Nanobody replacements against a Chloroflexota stress responsive protein

A glutamate projects from a helix of the target, a stress responsive protein from Chloroflexota, near a proline and a neighbouring strand. The binder is a 121-residue nanobody. All structures and outcomes here are computed by prediction, and none is measured.

Target sequence: MIQHIVLFRLNESVDDLLVSDLMANFEALPAAIPEIEHLEVARDIVGRPVSCHFGLVSRFADREALQRYQAHPVHVAAFERTKAHLDHMLVLDYELEA

Starting nanobody: QVQLQESGGGLEQPGGSLRLSCATSGVDFDIISMGWYRQAPGKQRELVATFYSGGTTKYADFVEGRFTISRDNAKNTVYLQMNGLRPEDTAVYYCHAQVRYPSGGRTGFYWGQGTQVTVSS

Modelled complex:
Amino acid sequence: MIQHIVLFRLNESVDDLLVSDLMANFEALPAAIPEIEHLEVARDIVGRPVSCHFGLVSRFADREALQRYQAHPVHVAAFERTKAHLDHMLVLDYELEA
Amino acid sequence: QVQLQESGGGLEQPGGSLRLSCATSGVDFDIISMGWYRQAPGKQRELVATFYSGGTTKYADFVEGRFTISRDNAKNTVYLQMNGLRPEDTAVYYCHAQVRYPSGGRTGFYWGQGTQVTVSS
Repeated sequence: MIQHIVLFRLNESVDDLLVSDLMANFEALPAAIPEIEHLEVARDIVGRPVSCHFGLVSRFADREALQRYQAHPVHVAAFERTKAHLDHMLVLDYELEA
Repeated sequence: QVQLQESGGGLEQPGGSLRLSCATSGVDFDIISMGWYRQAPGKQRELVATFYSGGTTKYADFVEGRFTISRDNAKNTVYLQMNGLRPEDTAVYYCHAQVRYPSGGRTGFYWGQGTQVTVSS
């Protein structure tokens, strides 16, 4: 089982409605992408200088499932919409014991 | 954390019927959607049906009107009525739920342990 964590920091002109719209694109992924074993989509609630705007916590059976997820057209579309407003992102992938 | 418990699987003849149920348990959350996936041996999991909190339902094309998803508002339970069963419906059926937690707008997607449905050829 692979844990896949992504933190999105967006451009400073981004408002709360846009953040909600971008999050909704990722919230829709489990309906289209069977490789998703688990998905949480969460907004940052503190807003420090080092904070991201929102993030994803997801799980996949193995590296091949993660690769199919990342290449899936629905994921690509959701990521491209966020990328248009992205300052930077951080990614963490690690193995979970079953 | 949200926990999902499936029941109602079993062995059936072609053309027969089964009713699957899925109950949710856990602390303080709102259900956005609940539904069913299935996985046959050697195949990927595929979406079967979803019930959304607003009452909208969606079905995979292969359902062809044979299955009906419904929700019991009083029990936080979703059902899948499976009619006209075929051998190709043989799979493990997994309940799924997407929920929203009260603080922070966090959402989570979860599934249950699965229930076996077998339709004899």

Numbering is sequential along each chain, with no antibody scheme applied. Each round alters the parent sequence, meaning the best nanobody so far. The starting design has no reliable predicted binding position.

Problem: What does Gln98Met + Gly108Ala, in the binder's CDR3 loop, do?

Solution: The modelled interaction gets much stronger, and both replacements enter the parent sequence. A defined complex appears, with Met98 lying against target Glu27 and Pro30, and Ala108 grazing target Leu39 and Glu40. Methionine may suit these nonpolar surfaces, and alanine may restrain the loop, but their effects cannot be separated here.

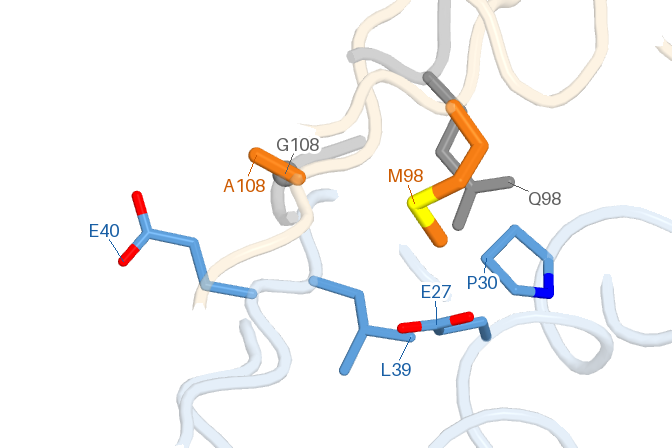
Gln98Met + Gly108Ala near target Glu27, Pro30, Leu39 and Glu40, with old side chains gray, new ones orange and target residues blue. Throughout, dashed lines are the polar contacts of just the one model drawn; a bond that most other predictions lack is treated as absent in the text.

Problem: How does Met98Phe + Ala108Lys fare?

Solution: The modelled interaction becomes far weaker. No dependable pose remains to show what replaces the contacts of Met98 and Ala108. A rigid ring or a long charged chain might fit poorly, and either could be responsible.

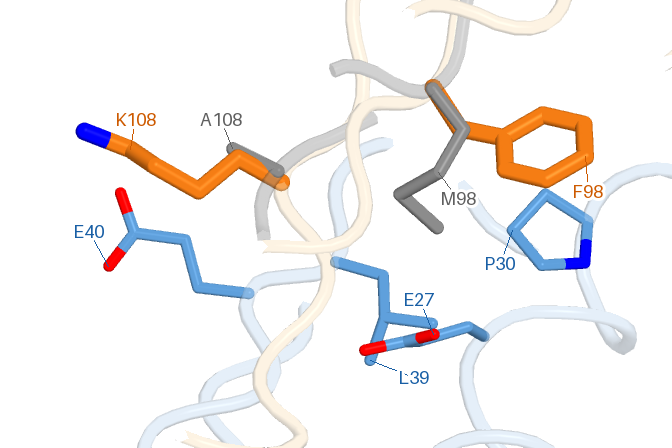
Met98Phe + Ala108Lys laid onto the parent's pose, near target Glu27, Pro30, Leu39 and Glu40.

Problem: What follows from Thr107Ser in CDR3?

Solution: The modelled interaction strengthens, and Ser107 is carried forward. Like threonine, serine rests against target Glu27, hydrogen-bonds to it and pairs its backbone with target Val41. Elsewhere, binder Ile32 and Arg106 gain packing against target Glu27 and Glu40 respectively, while binder Tyr37 loses target Ala31 and binder Phe109 loses a hydrogen bond to target His38. Removing a methyl group may let the binder settle differently.

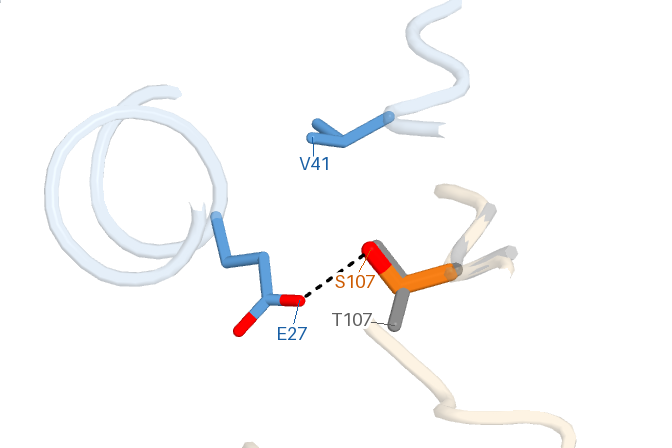
Thr107Ser beside target Glu27 and Val41.

Problem: What is the effect of Ser107Tyr?

Solution: A much weaker modelled interaction results, with no reliable pose. Tyrosine retains a hydroxyl but holds it at the end of a large ring, probably too far out to reproduce serine's bond to target Glu27.

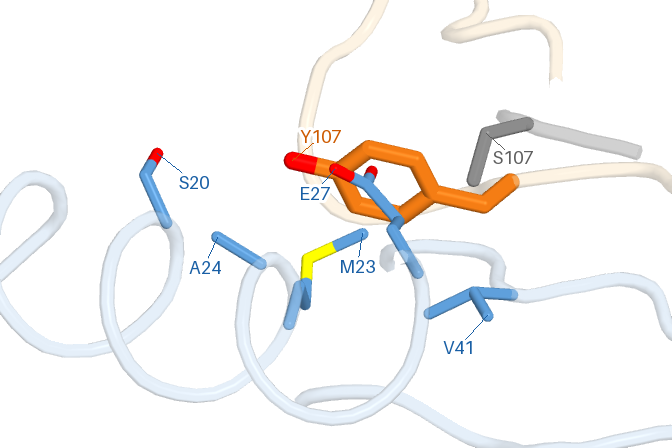
Ser107Tyr laid onto the parent's pose, near target Met23, Ala24, Glu27 and Val41.

Problem: How does the design respond to Met98Gly + Ser107Thr?

Solution: The modelled interaction weakens sharply. Gly98 has no side chain to take over methionine's contact with target Glu27, while Thr107 keeps serine's contacts. Binder Ala108 and Phe109 gain contacts, but binder Ile32 leaves target Glu27, and framework Tyr37 and Trp111 lose hydrogen bonds. Both replacements may contribute, since threonine has already trailed serine.

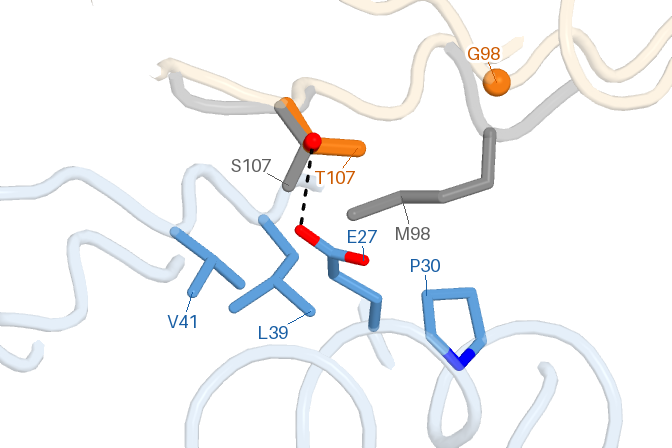
Met98Gly + Ser107Thr near target Glu27, Pro30, Leu39 and Val41.

Problem: What happens with Ser107Met + Phe109Leu, both in CDR3?

Solution: The modelled interaction is far weaker. Met107 touches target Glu27 and Val41 but lacks the hydroxyl that bonds to the glutamate. Leu109 keeps phenylalanine's contact with target Pro30 and its backbone bond to target Leu39, but loses packing against target Ile36 and Leu39. Binder Gly105 also loses its backbone bond to target Arg43, suggesting a disturbed loop.

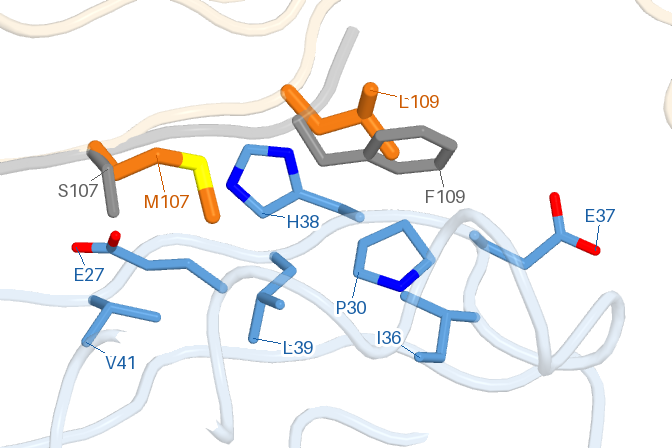
Ser107Met + Phe109Leu near target Glu27, Pro30, Ile36, Leu39 and Val41.

Problem: What does Tyr52Phe + Phe109Leu, spanning CDR2 and CDR3, do?

Solution: The modelled interaction gets stronger, and both join the parent sequence. Phe52 rests on target Ala31 as tyrosine does, so the hydroxyl seems dispensable. Leu109 trades target Ile36 for His38 while keeping Pro30, Leu39 and the backbone bond. Neither replacement earns sole credit, but leucine's acceptance here points to Met107 as the likelier trouble in the previous round.

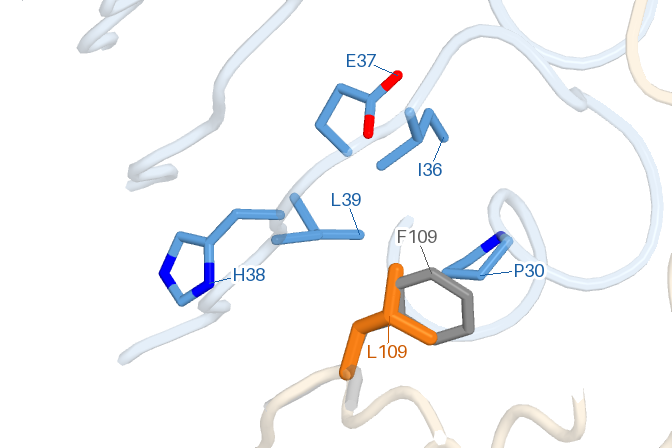
Phe109Leu near target Pro30, Ile36, His38 and Leu39.

Problem: Where does Ala108Gly + Leu109Phe lead?

Solution: It weakens the modelled interaction. Gly108, like alanine, only brushes target Leu39 and Glu40. Phe109 regains target Ile36 and exchanges packing on target His38 for a hydrogen bond. Binder Trp111 adds a bond to the backbone of target Ile36, but binder Met98 loses target Leu39. That lost packing or glycine's flexibility could outweigh the gains.

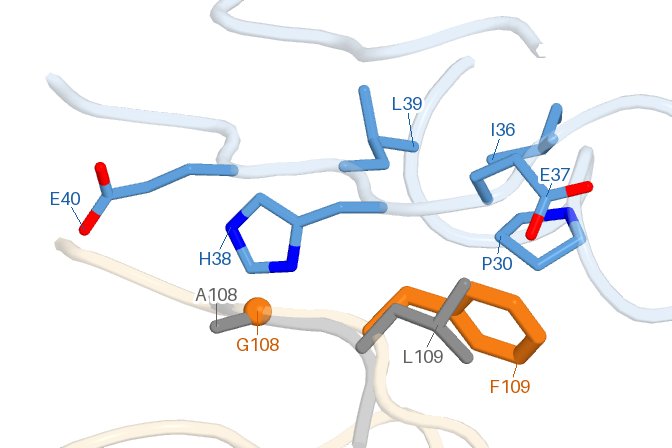
Ala108Gly + Leu109Phe near target Pro30, Ile36, His38, Leu39 and Glu40.

Problem: How does Ile32Thr, in CDR1, change things?

Solution: The modelled interaction gets weaker. Isoleucine sits against target Glu27, whereas the shorter threonine hardly reaches it. A glutamate has nonpolar carbons beneath its charged tip, and covering them probably helps.

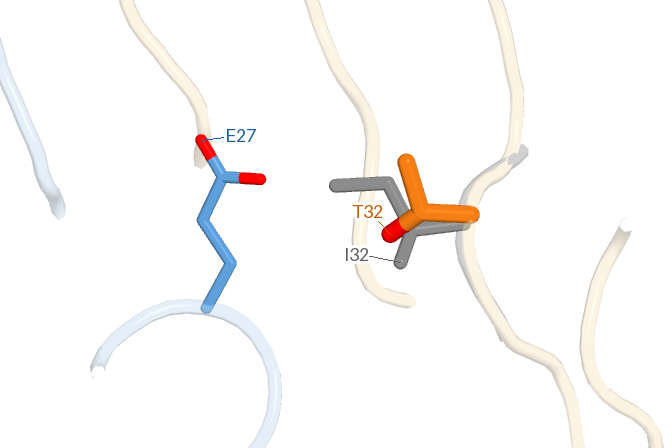
Ile32Thr beside target Glu27.

Problem: What comes of Ile32Arg + Leu109Ile?

Solution: The modelled interaction ends up much weaker. Arg32 replaces packing against target Glu27 with a salt bridge, Ile109 keeps leucine's partners, and binder Ala108 gains packing on target Glu40. These contacts do not readily explain the decline. The bridge may be a poor substitute for nonpolar cover, or isoleucine's branching may fit less well.

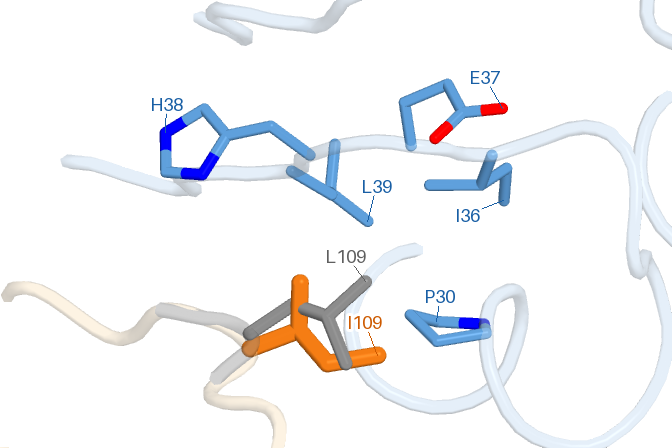
Leu109Ile near target Pro30, His38 and Leu39.

Problem: What does Met98Gly do alone?

Solution: It greatly weakens the modelled interaction. Methionine spans target Glu27 in the helix and Leu39 in the strand, while glycine makes no consistent contact. This isolates the value of Met98, which probably fills the space between them.

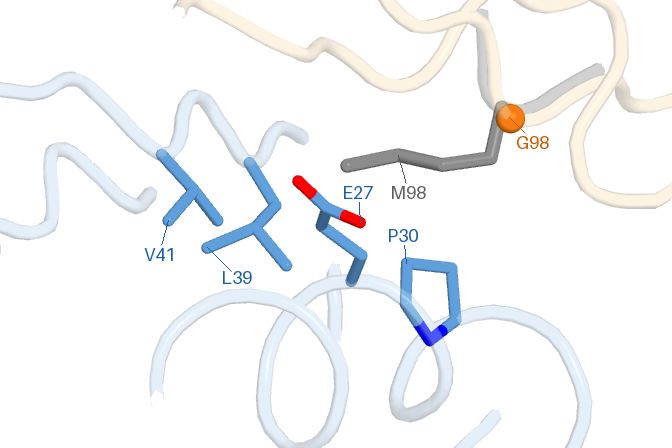
Met98Gly near target Glu27, Pro30, Leu39 and Val41.

Problem: How does Gly105Lys + Ser107Thr, in CDR3, compare with the parent sequence?

Solution: Its modelled interaction is weaker. Lys105 preserves the backbone bond to target Arg43 and adds nothing, and Thr107 preserves serine's contacts, but binder Met98 loses target Leu39. The result fits the earlier preference for serine, leaving lysine's share uncertain.

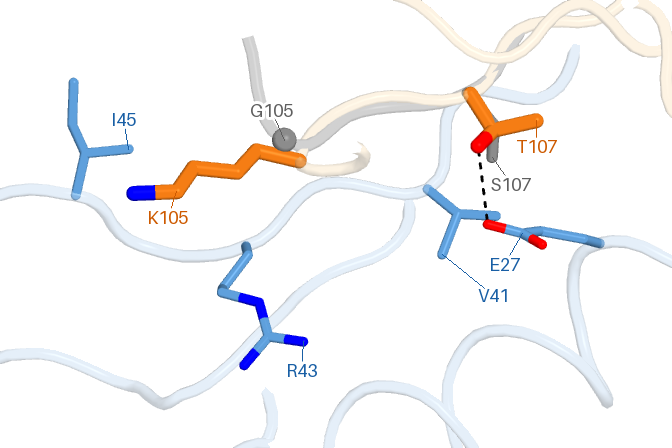
Gly105Lys + Ser107Thr near target Glu27, Val41 and Arg43.

Problem: What is the result of Gly104Val in CDR3?

Solution: The modelled interaction stays about the same, and the parent sequence keeps glycine. Gly104 has no steady partner, and valine only skims target Ile45, suggesting a position at the margin of the interface.

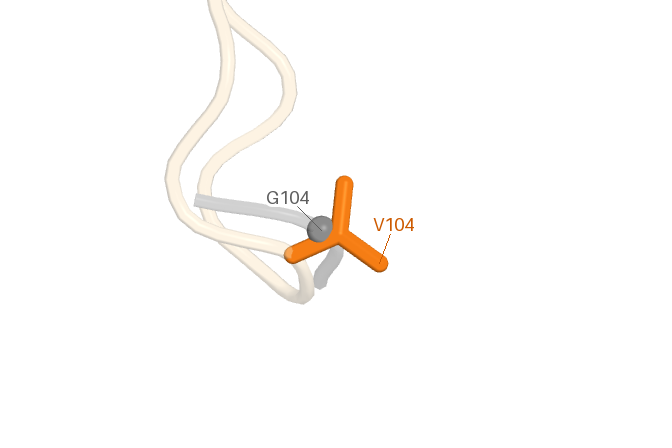
Gly104Val, with no target residue close enough to be drawn.

Problem: What happens with His96Val + Arg106Tyr, both in CDR3?

Solution: The modelled interaction becomes far weaker, with no trustworthy pose. In the parent, His96 lightly touches target Pro30 and Ala31, while Arg106 lies against target Glu40 and Ala42 and forms a salt bridge with Glu40. Tyrosine cannot supply that charge, a plausible cause, although Val96 may also matter.

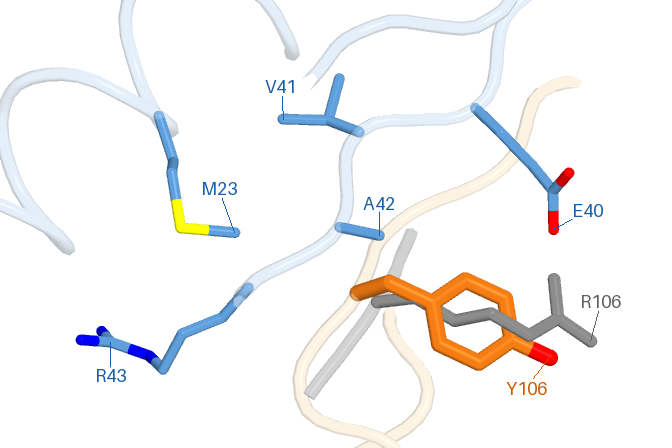
Arg106Tyr laid onto the parent's pose, near target Glu40 and Ala42.

Problem: How does Met98Arg + Leu109Lys turn out?

Solution: The modelled interaction is much weaker, and the binder has no settled placement. Both original side chains cover target Leu39, with Met98 also against target Glu27 and Leu109 against target Pro30 and His38. Positive charges probably suit this partly nonpolar patch poorly, despite the nearby glutamate.

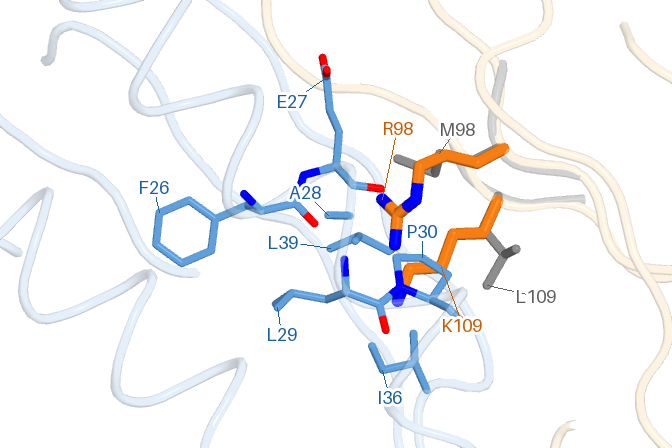
Met98Arg + Leu109Lys laid onto the parent's pose, near target Glu27, Pro30 and Leu39.

Problem: What does Ser107Leu + Leu109Lys do?

Solution: The modelled interaction weakens greatly, leaving no reliable pose. Leucine cannot make serine's side-chain hydrogen bond to target Glu27, and lysine brings charge to where Leu109 meets target Pro30 and Leu39. Either could account for the loss.

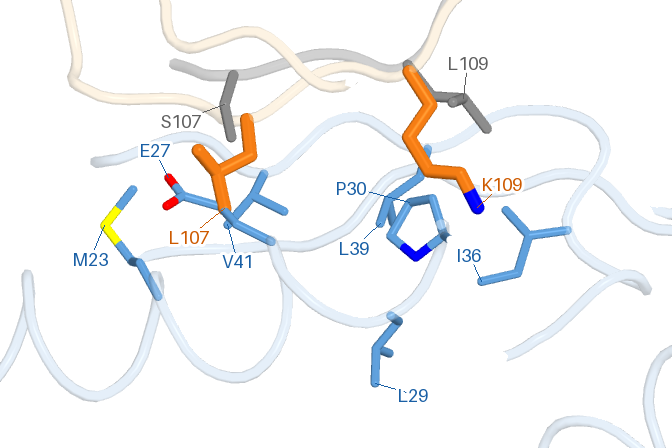
Ser107Leu + Leu109Lys laid onto the parent's pose, near target Glu27, Pro30, Leu39 and Val41.

The best design overall comes from the seventh round and carries Tyr52Phe + Gln98Met + Thr107Ser + Gly108Ala + Phe109Leu. Its modelled interaction is far stronger than the starting design's, and its interface is confidently predicted.

Final nanobody: QVQLQESGGGLEQPGGSLRLSCATSGVDFDIISMGWYRQAPGKQRELVATFFSGGTTKYADFVEGRFTISRDNAKNTVYLQMNGLRPEDTAVYYCHAMVRYPSGGRSALYWGQGTQVTVSS

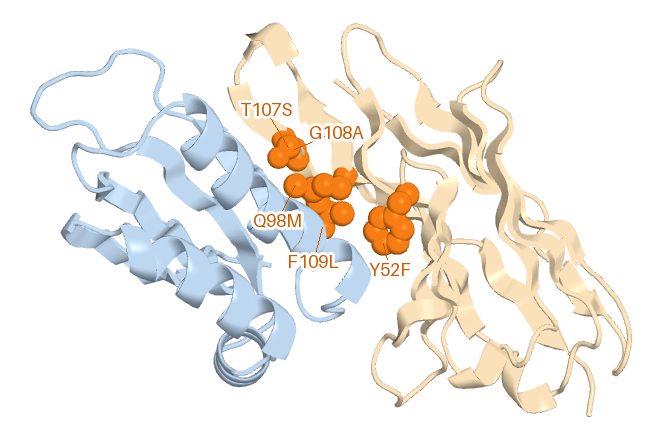
The final complex, with the target pale blue, the binder pale orange and side chains that differ from the start as orange spheres.

The predictions favor a binder that surrounds target Glu27, with nonpolar cover from Ile32 and Met98, a small hydroxyl from Ser107 and a salt bridge from Arg100. Along the target's strand, binder residues 105, 107 and 109 pair their backbones with target Arg43, Val41 and Leu39 respectively, while binder Arg106 offers a positive charge to target Glu40.

The favored design also has a small alanine at 108, leucine at 109 against target Pro30, His38 and Leu39, and Thr50 and Phe52 against target Ala31. From the framework, Tyr37 bonds to the backbone of target Pro30, and Arg45 and Trp111 engage target Glu37, though these positions are never varied.

The predictions argue against removing the side chain at binder position 98 or putting threonine at 32. They also disfavor bulk at 107, charge at 32, 98 or 109, and loss of Arg106, although most of that evidence comes from paired replacements.